Q: How does a binder hold on to a surface where exposed leucines and isoleucines lie among lysines and polar groups? That is the problem at this largely helical site on the Gemella SUF system FeS assembly protein, of the NifU family.

The target sequence is: MSFSDLKDLYKQVILDHSKHPRNYGVIEDSYKLEMLNPSCGDKITVSMCIENNIITDIKFIGTGCSISLASASMLTEELKGLSVEKANEKIKDFLNMIMGTEYDADNLEDSISLENISKLPARVKCATLAWKITEKILEENKNS

The starting nanobody is: EVQLVESGGGLVQAGGSLRLSCVASGISDDLFFAAWYRQPPGNERDWVATIFGDETFYADSVKGRFTVSRDNAKNTLYLQMNSLEPEDTATYYCWDFFDDIWGQGTLVTVSS

Predicted complex (target, then binder):
Amino acid sequence: MSFSDLKDLYKQVILDHSKHPRNYGVIEDSYKLEMLNPSCGDKITVSMCIENNIITDIKFIGTGCSISLASASMLTEELKGLSVEKANEKIKDFLNMIMGTEYDADNLEDSISLENISKLPARVKCATLAWKITEKILEENKNS
Amino acid sequence: EVQLVESGGGLVQAGGSLRLSCVASGISDDLFFAAWYRQPPGNERDWVATIFGDETFYADSVKGRFTVSRDNAKNTLYLQMNSLEPEDTATYYCWDFFDDIWGQGTLVTVSS
Repeated sequence: MSFSDLKDLYKQVILDHSKHPRNYGVIEDSYKLEMLNPSCGDKITVSMCIENNIITDIKFIGTGCSISLASASMLTEELKGLSVEKANEKIKDFLNMIMGTEYDADNLEDSISLENISKLPARVKCATLAWKITEKILEENKNS
Repeated sequence: EVQLVESGGGLVQAGGSLRLSCVASGISDDLFFAAWYRQPPGNERDWVATIFGDETFYADSVKGRFTVSRDNAKNTLYLQMNSLEPEDTATYYCWDFFDDIWGQGTLVTVSS
């Protein structure tokens, strides 16, 4: 795959997730949290089921720009079935990528398509909203 | 081999208008996800506007006055700047998200 083919793939991955979001909805009787991004008006709810330290199901619902919706879709697809520990590792690498700091690219899947958001600070909140919601859900259920 | 070239800058009086162009060559995504930045004299580069497909986003300082758009047939990104103020004086750069490249910039000077 040539360099231009890879970038064309990244474009298609982002578009596909924004137009056909995976795991869209809300899970009844779940860990859930909603956050609002006032900068662009995005509002995302993430809900998940955790059984025996495994994220057995995860969904999102909300309104927002295509970047925030695509990022949330990628998150749900990448975290479903992971242990909480592995999910936290993946979240950390994604957030580091977006902030422009060192990260393990092998630990990211479709979400790597957003790698250059680090050069676009105005979109950082859009790209990270669902990931920060999930980080908070996992954090609140770790030490209580 | 991927290049962005801005043009359309110049001297304009406050209240005036300018349209900047950014012409792309060798770009795989056709400026599908791109942005305008500006660097005022002696200052850091500030974000101005972003386009992703048909969605547009603007810094608060330019909202309502500036419009970003794209002409796919010409591989060109535009920034229409209306109601210009002296504070809009800067070198304006375009940036392509997927190729992570910048243009050389075009200078806009707004006189009072």

A: It has to cover the greasy patches while leaving polar groups access to water or a partner. All structures and binding outcomes discussed here come from computational prediction, not measurement. Numbering runs sequentially along each chain, with no antibody scheme. Each candidate is made from and compared with the reference, the best design so far.

Q: What does mutating the binder's Phe98 to Pro, in CDR3, do?

A: Phe98 rests against the target's Tyr10, Lys11 and Ile14, and its backbone hydrogen-bonds to Lys7. Predicted affinity falls. No reliable pose emerges, but proline probably costs both aromatic contact and backbone freedom.

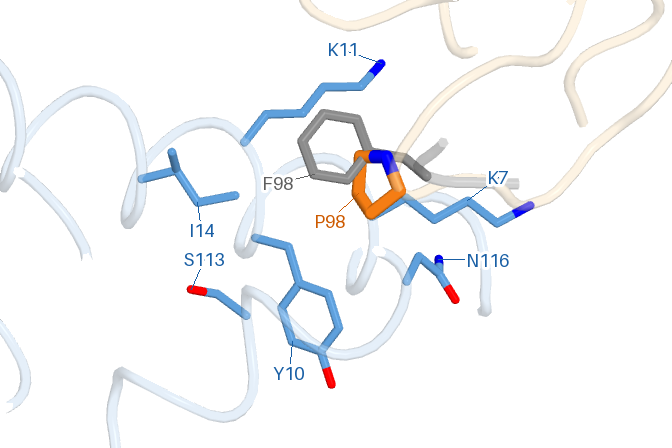
Phe98 to Pro near target Lys7, Tyr10, Lys11 and Ile14, with the old side chain gray, the new one orange and target residues blue. The close-ups each come from a single predicted structure, whose polar contacts are dashed; the text counts only contacts that most of the models share.

Q: And Phe32 to Ile, in CDR1?

A: Phe32 touches the target's Lys11 and Leu15. The candidate scores level with the reference, so Phe32 stays. Isoleucine reaches the same residues, suggesting that a ring is optional here.

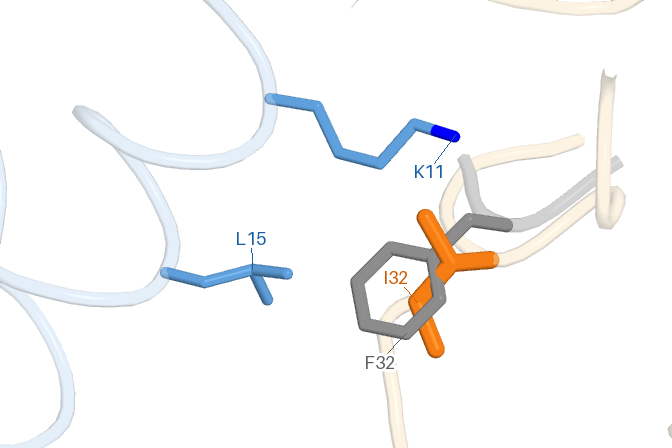
Phe32 to Ile beside target Lys11 and Leu15.

Q: What about its neighbor, Phe33 to Leu?

A: Phe33 sits on the target's Ile67, Ile117 and Leu120. The candidate is predicted to bind more weakly. Its placement is uncertain, though leucine may be too small to span this hydrophobic cluster.

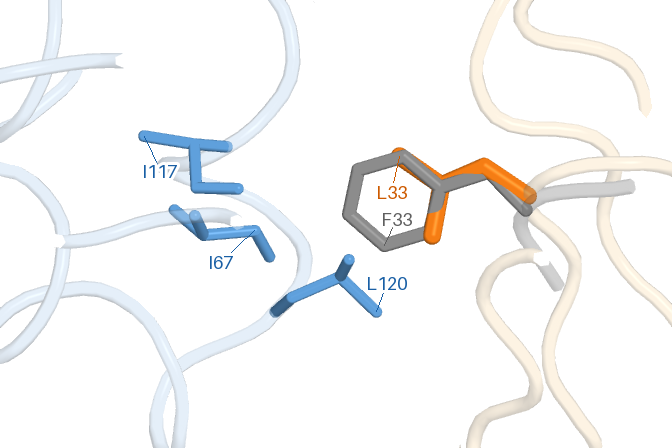
Phe33 to Leu among target Ile67, Ile117 and Leu120.

Q: In CDR2, how does Glu55 to Tyr fare?

A: Glu55 lies against the target's Cys65 and Ser66, hydrogen-bonding to the serine's backbone and side chain. The calculation disfavors the mutation and gives no dependable pose. A bulky phenol probably cannot reproduce the carboxylate's bonds.

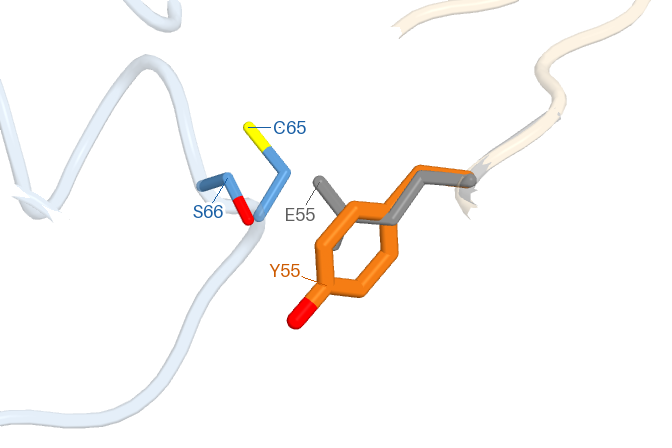
Glu55 to Tyr, laid onto the earlier design's pose, by target Cys65 and Ser66.

Q: What happens with Phe97 to Ile, in CDR3?

A: Phe97 contacts the target's Leu114, Asn116 and Ile117, and its backbone hydrogen-bonds to Asn116. This candidate scores below the reference. Its contacts are unresolved, but a short, branched side chain may lack the ring's reach.

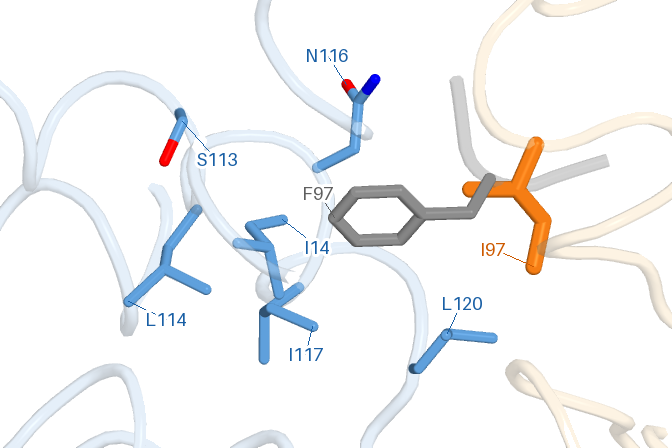
Phe97 to Ile near target Leu114, Asn116 and Ile117.

Q: And Phe97 to Val?

A: This replaces the same ring on target Leu114, Asn116 and Ile117, and a weaker binder is again expected. The pose is uncertain, and valine, smaller still, plausibly shares isoleucine's problem.

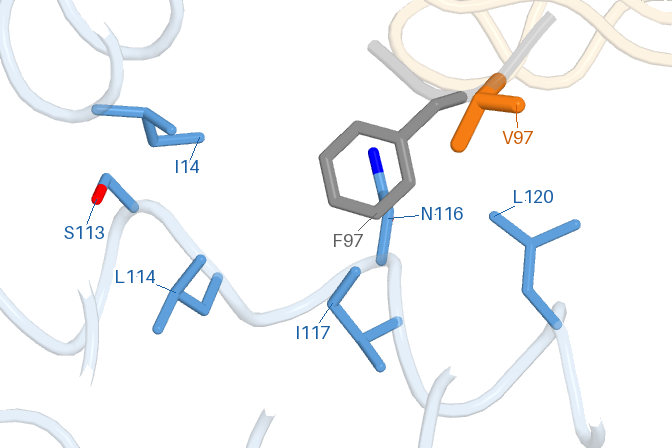
Phe97 to Val near target Leu114, Asn116 and Ile117.

Q: What does Thr50 to Arg do in CDR2?

A: Thr50 only grazes the target's Leu120. With arginine, predicted affinity falls. No clear arrangement emerges, but a long, charged side chain probably suits leucine poorly, and the target's nearby Arg123 may repel it.

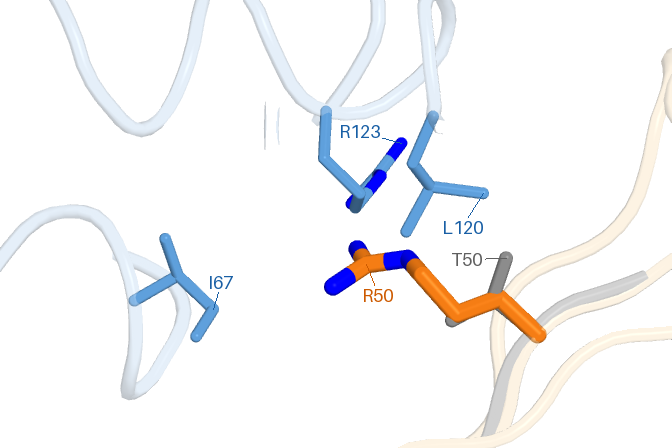
Thr50 to Arg, laid onto the earlier design's pose, with target Ile67, Leu120 and Arg123.

Q: How about Phe52 to Ser, in the same loop?

A: Phe52 bridges the target's Ile14 and Leu15 and its Ser66 and Ile67. Binding is predicted to weaken. The new contacts cannot be trusted, but serine would likely leave this mostly nonpolar surface uncovered.

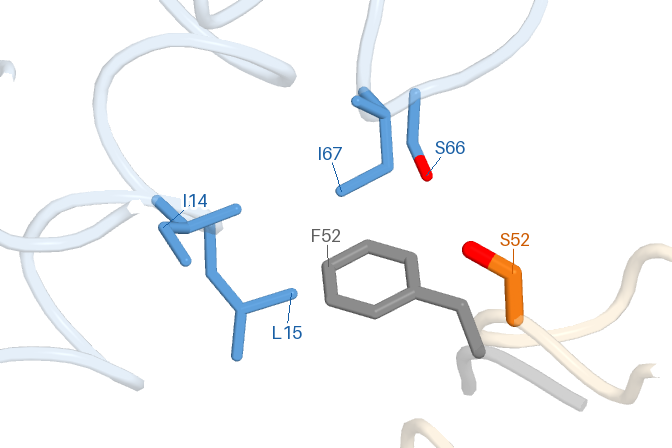
Phe52 to Ser among target Ile14, Leu15, Ser66 and Ile67.

Q: And Ser28 to Asn, in CDR1?

A: Ser28 brushes the target's Ser4 and Asp8. Predicted affinity is essentially unchanged, and the starting design remains the reference. Asparagine settles against Asp8, a contact that apparently adds little.

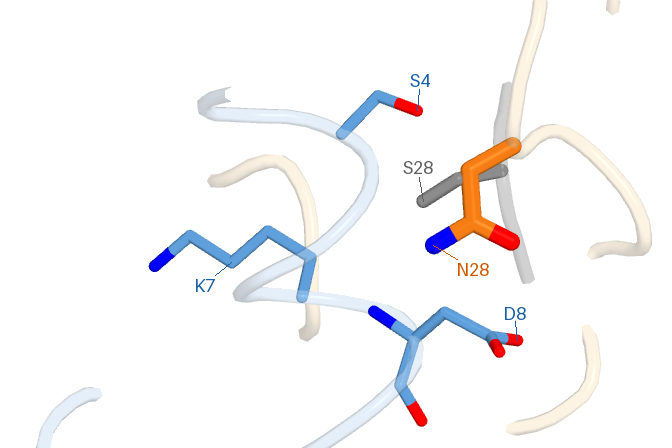
Ser28 to Asn beside target Ser4, Lys7 and Asp8.

Q: What about Asp29 to Ser, next door?

A: Asp29 makes only glancing contact with the target's Lys11. The candidate scores above the reference and replaces it, so Ser29 carries forward. Serine has no consistent target contact, which leaves the gain unexplained.

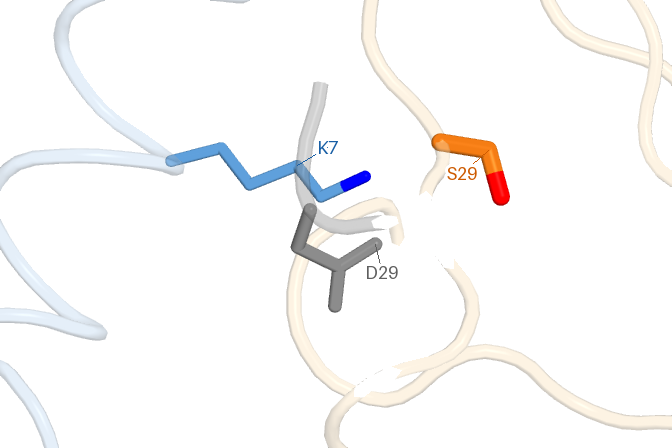
Asp29 to Ser near target Lys7, with the old binder laid onto the new pose.

Q: On that background, what does Glu55 to Met do?

A: Glu55 still touches target Cys65 and hydrogen-bonds to Ser66. The candidate is expected to be a far weaker binder. It has no reliable pose, but methionine offers similar length without the carboxylate, which suggests that the polar end matters.

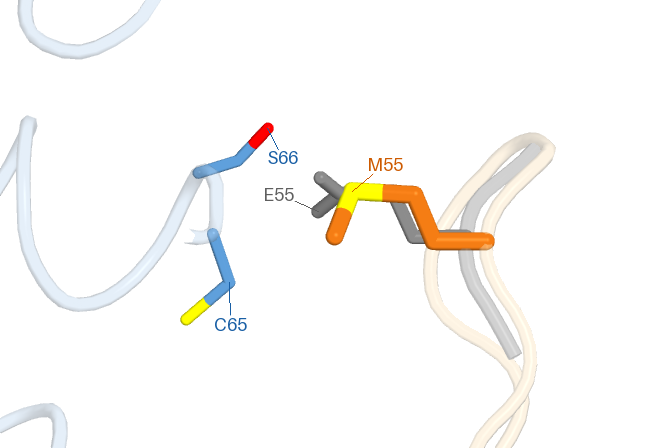
Glu55 to Met beside target Cys65 and Ser66.

Q: How does Phe97 to Tyr fare?

A: The phenylalanine lies along target Leu114, Asn116 and Ile117. This candidate is predicted to bind more tightly and becomes the reference. Tyrosine keeps the old contacts and adds hydrogen bonds to the backbone of target Ser113, Leu114 and Asn116. Its hydroxyl probably accounts for the gain, even though the binder's framework Tyr37 loses contact with target Leu120.

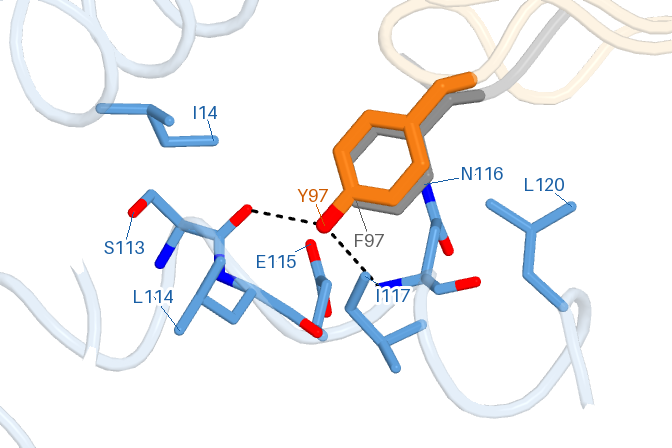
Phe97 to Tyr with target Ser113, Leu114, Asn116 and Ile117.

Q: What about Phe98 to Ala?

A: Phe98 covers target Tyr10, Lys11 and Ile14. Predicted affinity falls sharply. The binder's position is unresolved, but a methyl group presumably covers too little of this helix.

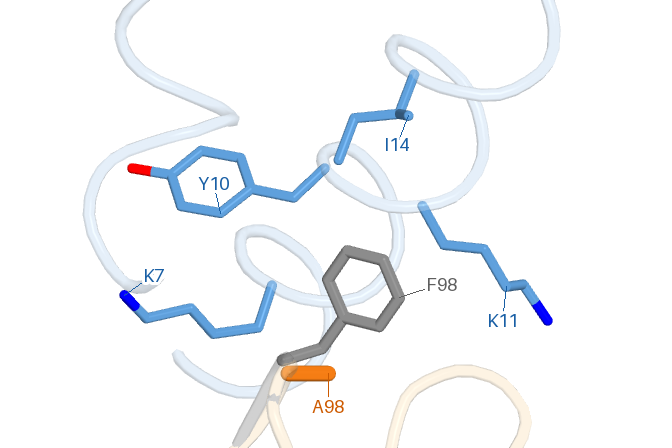
Phe98 to Ala near target Tyr10, Lys11 and Ile14.

Q: And Tyr97 to Ser?

A: Tyr97 combines ring contacts and hydrogen bonds along the target's Ser113 to Ile117 stretch. The calculation strongly disfavors serine and yields no trustworthy pose. A hydroxyl seems useful here only when a ring fills the space and carries it to the target's backbone.

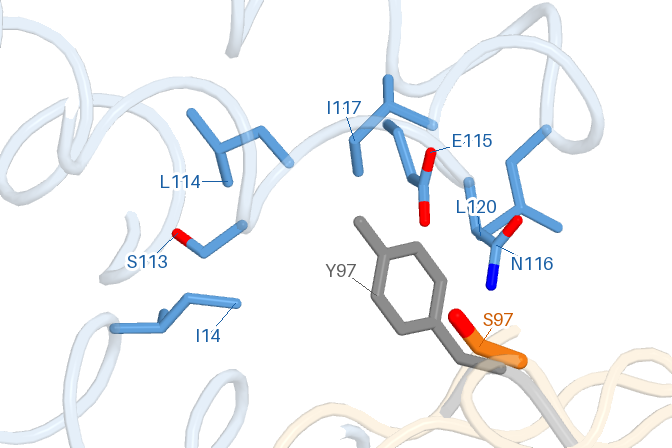
Tyr97 to Ser with target Ser113, Leu114, Asn116 and Ile117.

Q: What happens with Glu55 to Arg?

A: The glutamate is the hydrogen-bond partner of target Ser66, beside Cys65. This candidate scores far below the reference. Its placement is uncertain, but arginine reverses the charge and offers donors where the serine probably needs an acceptor.

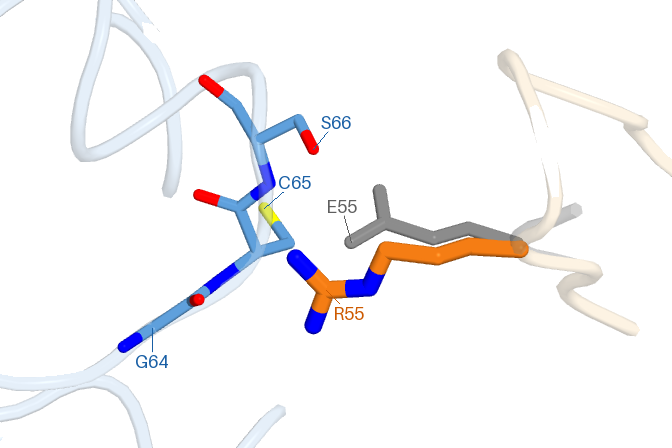
Glu55 to Arg, laid onto the earlier design's pose, by target Gly64, Cys65 and Ser66.

Q: How about Thr50 to Val?

A: Thr50 scarcely reaches target Leu120. Predicted affinity rises greatly, and this becomes the reference. Valine sits against Leu120, the binder's Tyr37 regains its contact with that leucine, and its Trp47 now meets target Pro121. Swapping a hydroxyl for a methyl at nearly the same size probably lets this nonpolar region close more snugly.

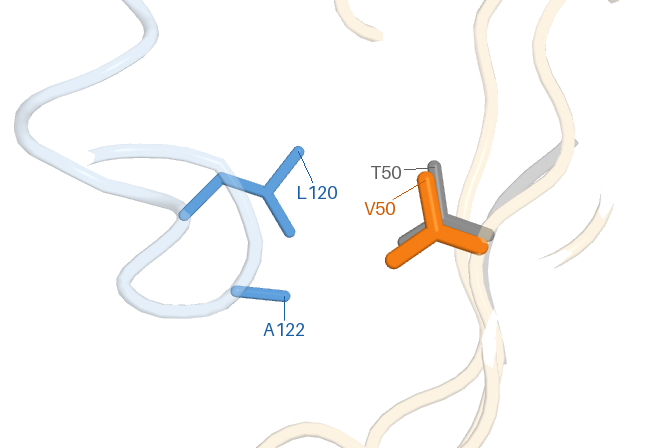
Thr50 to Val beside target Leu120 and Ala122.

Q: And Phe98 to Gly?

A: The ring still lies on target Tyr10, Lys11 and Ile14. The candidate is predicted to bind much more weakly, so Phe98 stays. Glycine merely skims target Lys7 and Asn116, and the binder's Trp47 loses target Pro121. Removing the ring may therefore loosen the fit beyond its own patch.

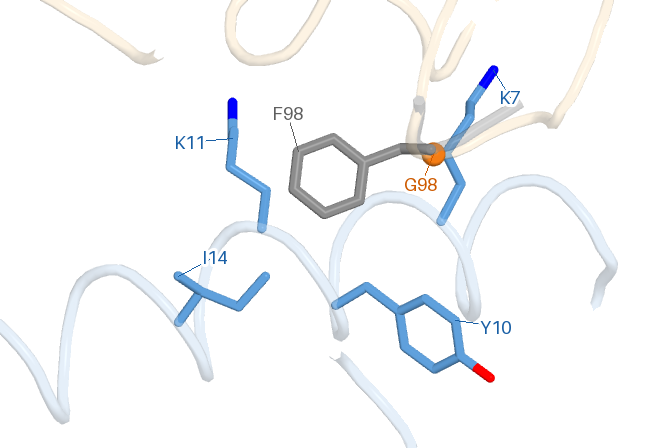
Phe98 to Gly near target Lys7, Tyr10, Lys11 and Ile14.

Q: Which design comes out best overall?

A: The one combining Asp29 to Ser, Phe97 to Tyr and Thr50 to Val. It is expected to be a far stronger binder than the starting nanobody, and its interface is predicted with confidence.

Its sequence is: EVQLVESGGGLVQAGGSLRLSCVASGISSDLFFAAWYRQPPGNERDWVAVIFGDETFYADSVKGRFTVSRDNAKNTLYLQMNSLEPEDTATYYCWDYFDDIWGQGTLVTVSS

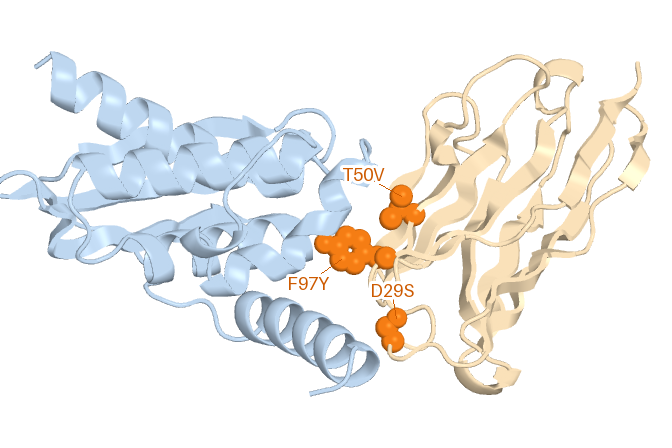
The whole final complex, with the target pale blue, the binder pale orange and side chains that differ from the start as orange spheres.

Q: So what does this target want from a binder?

A: The predictions favor aromatic rings over its hydrophobic patches: binder Phe33 on target Ile67, Ile117 and Leu120, Phe52 across Ile14, Leu15 and Ile67, and Phe98 on Tyr10, Lys11 and Ile14. They also favor a small nonpolar valine at binder position 50, against target Leu120.

The favored polar groups have definite partners, with binder Tyr97 bonding to the target's backbone and Glu55 to its Ser66. Serine is preferred to aspartate at binder position 29 for unclear reasons, while positions 28 and 32 tolerate the mutations tried. The binder's Tyr37, Trp47, Phe57, Trp95 and Asp100 also make contact, the last through a salt bridge to target Lys119, but their importance is untested.

The predictions argue against removing the aromatic rings at binder positions 33, 52, 97 and 98, giving up the carboxylate at 55, or putting a long, positively charged side chain at 50.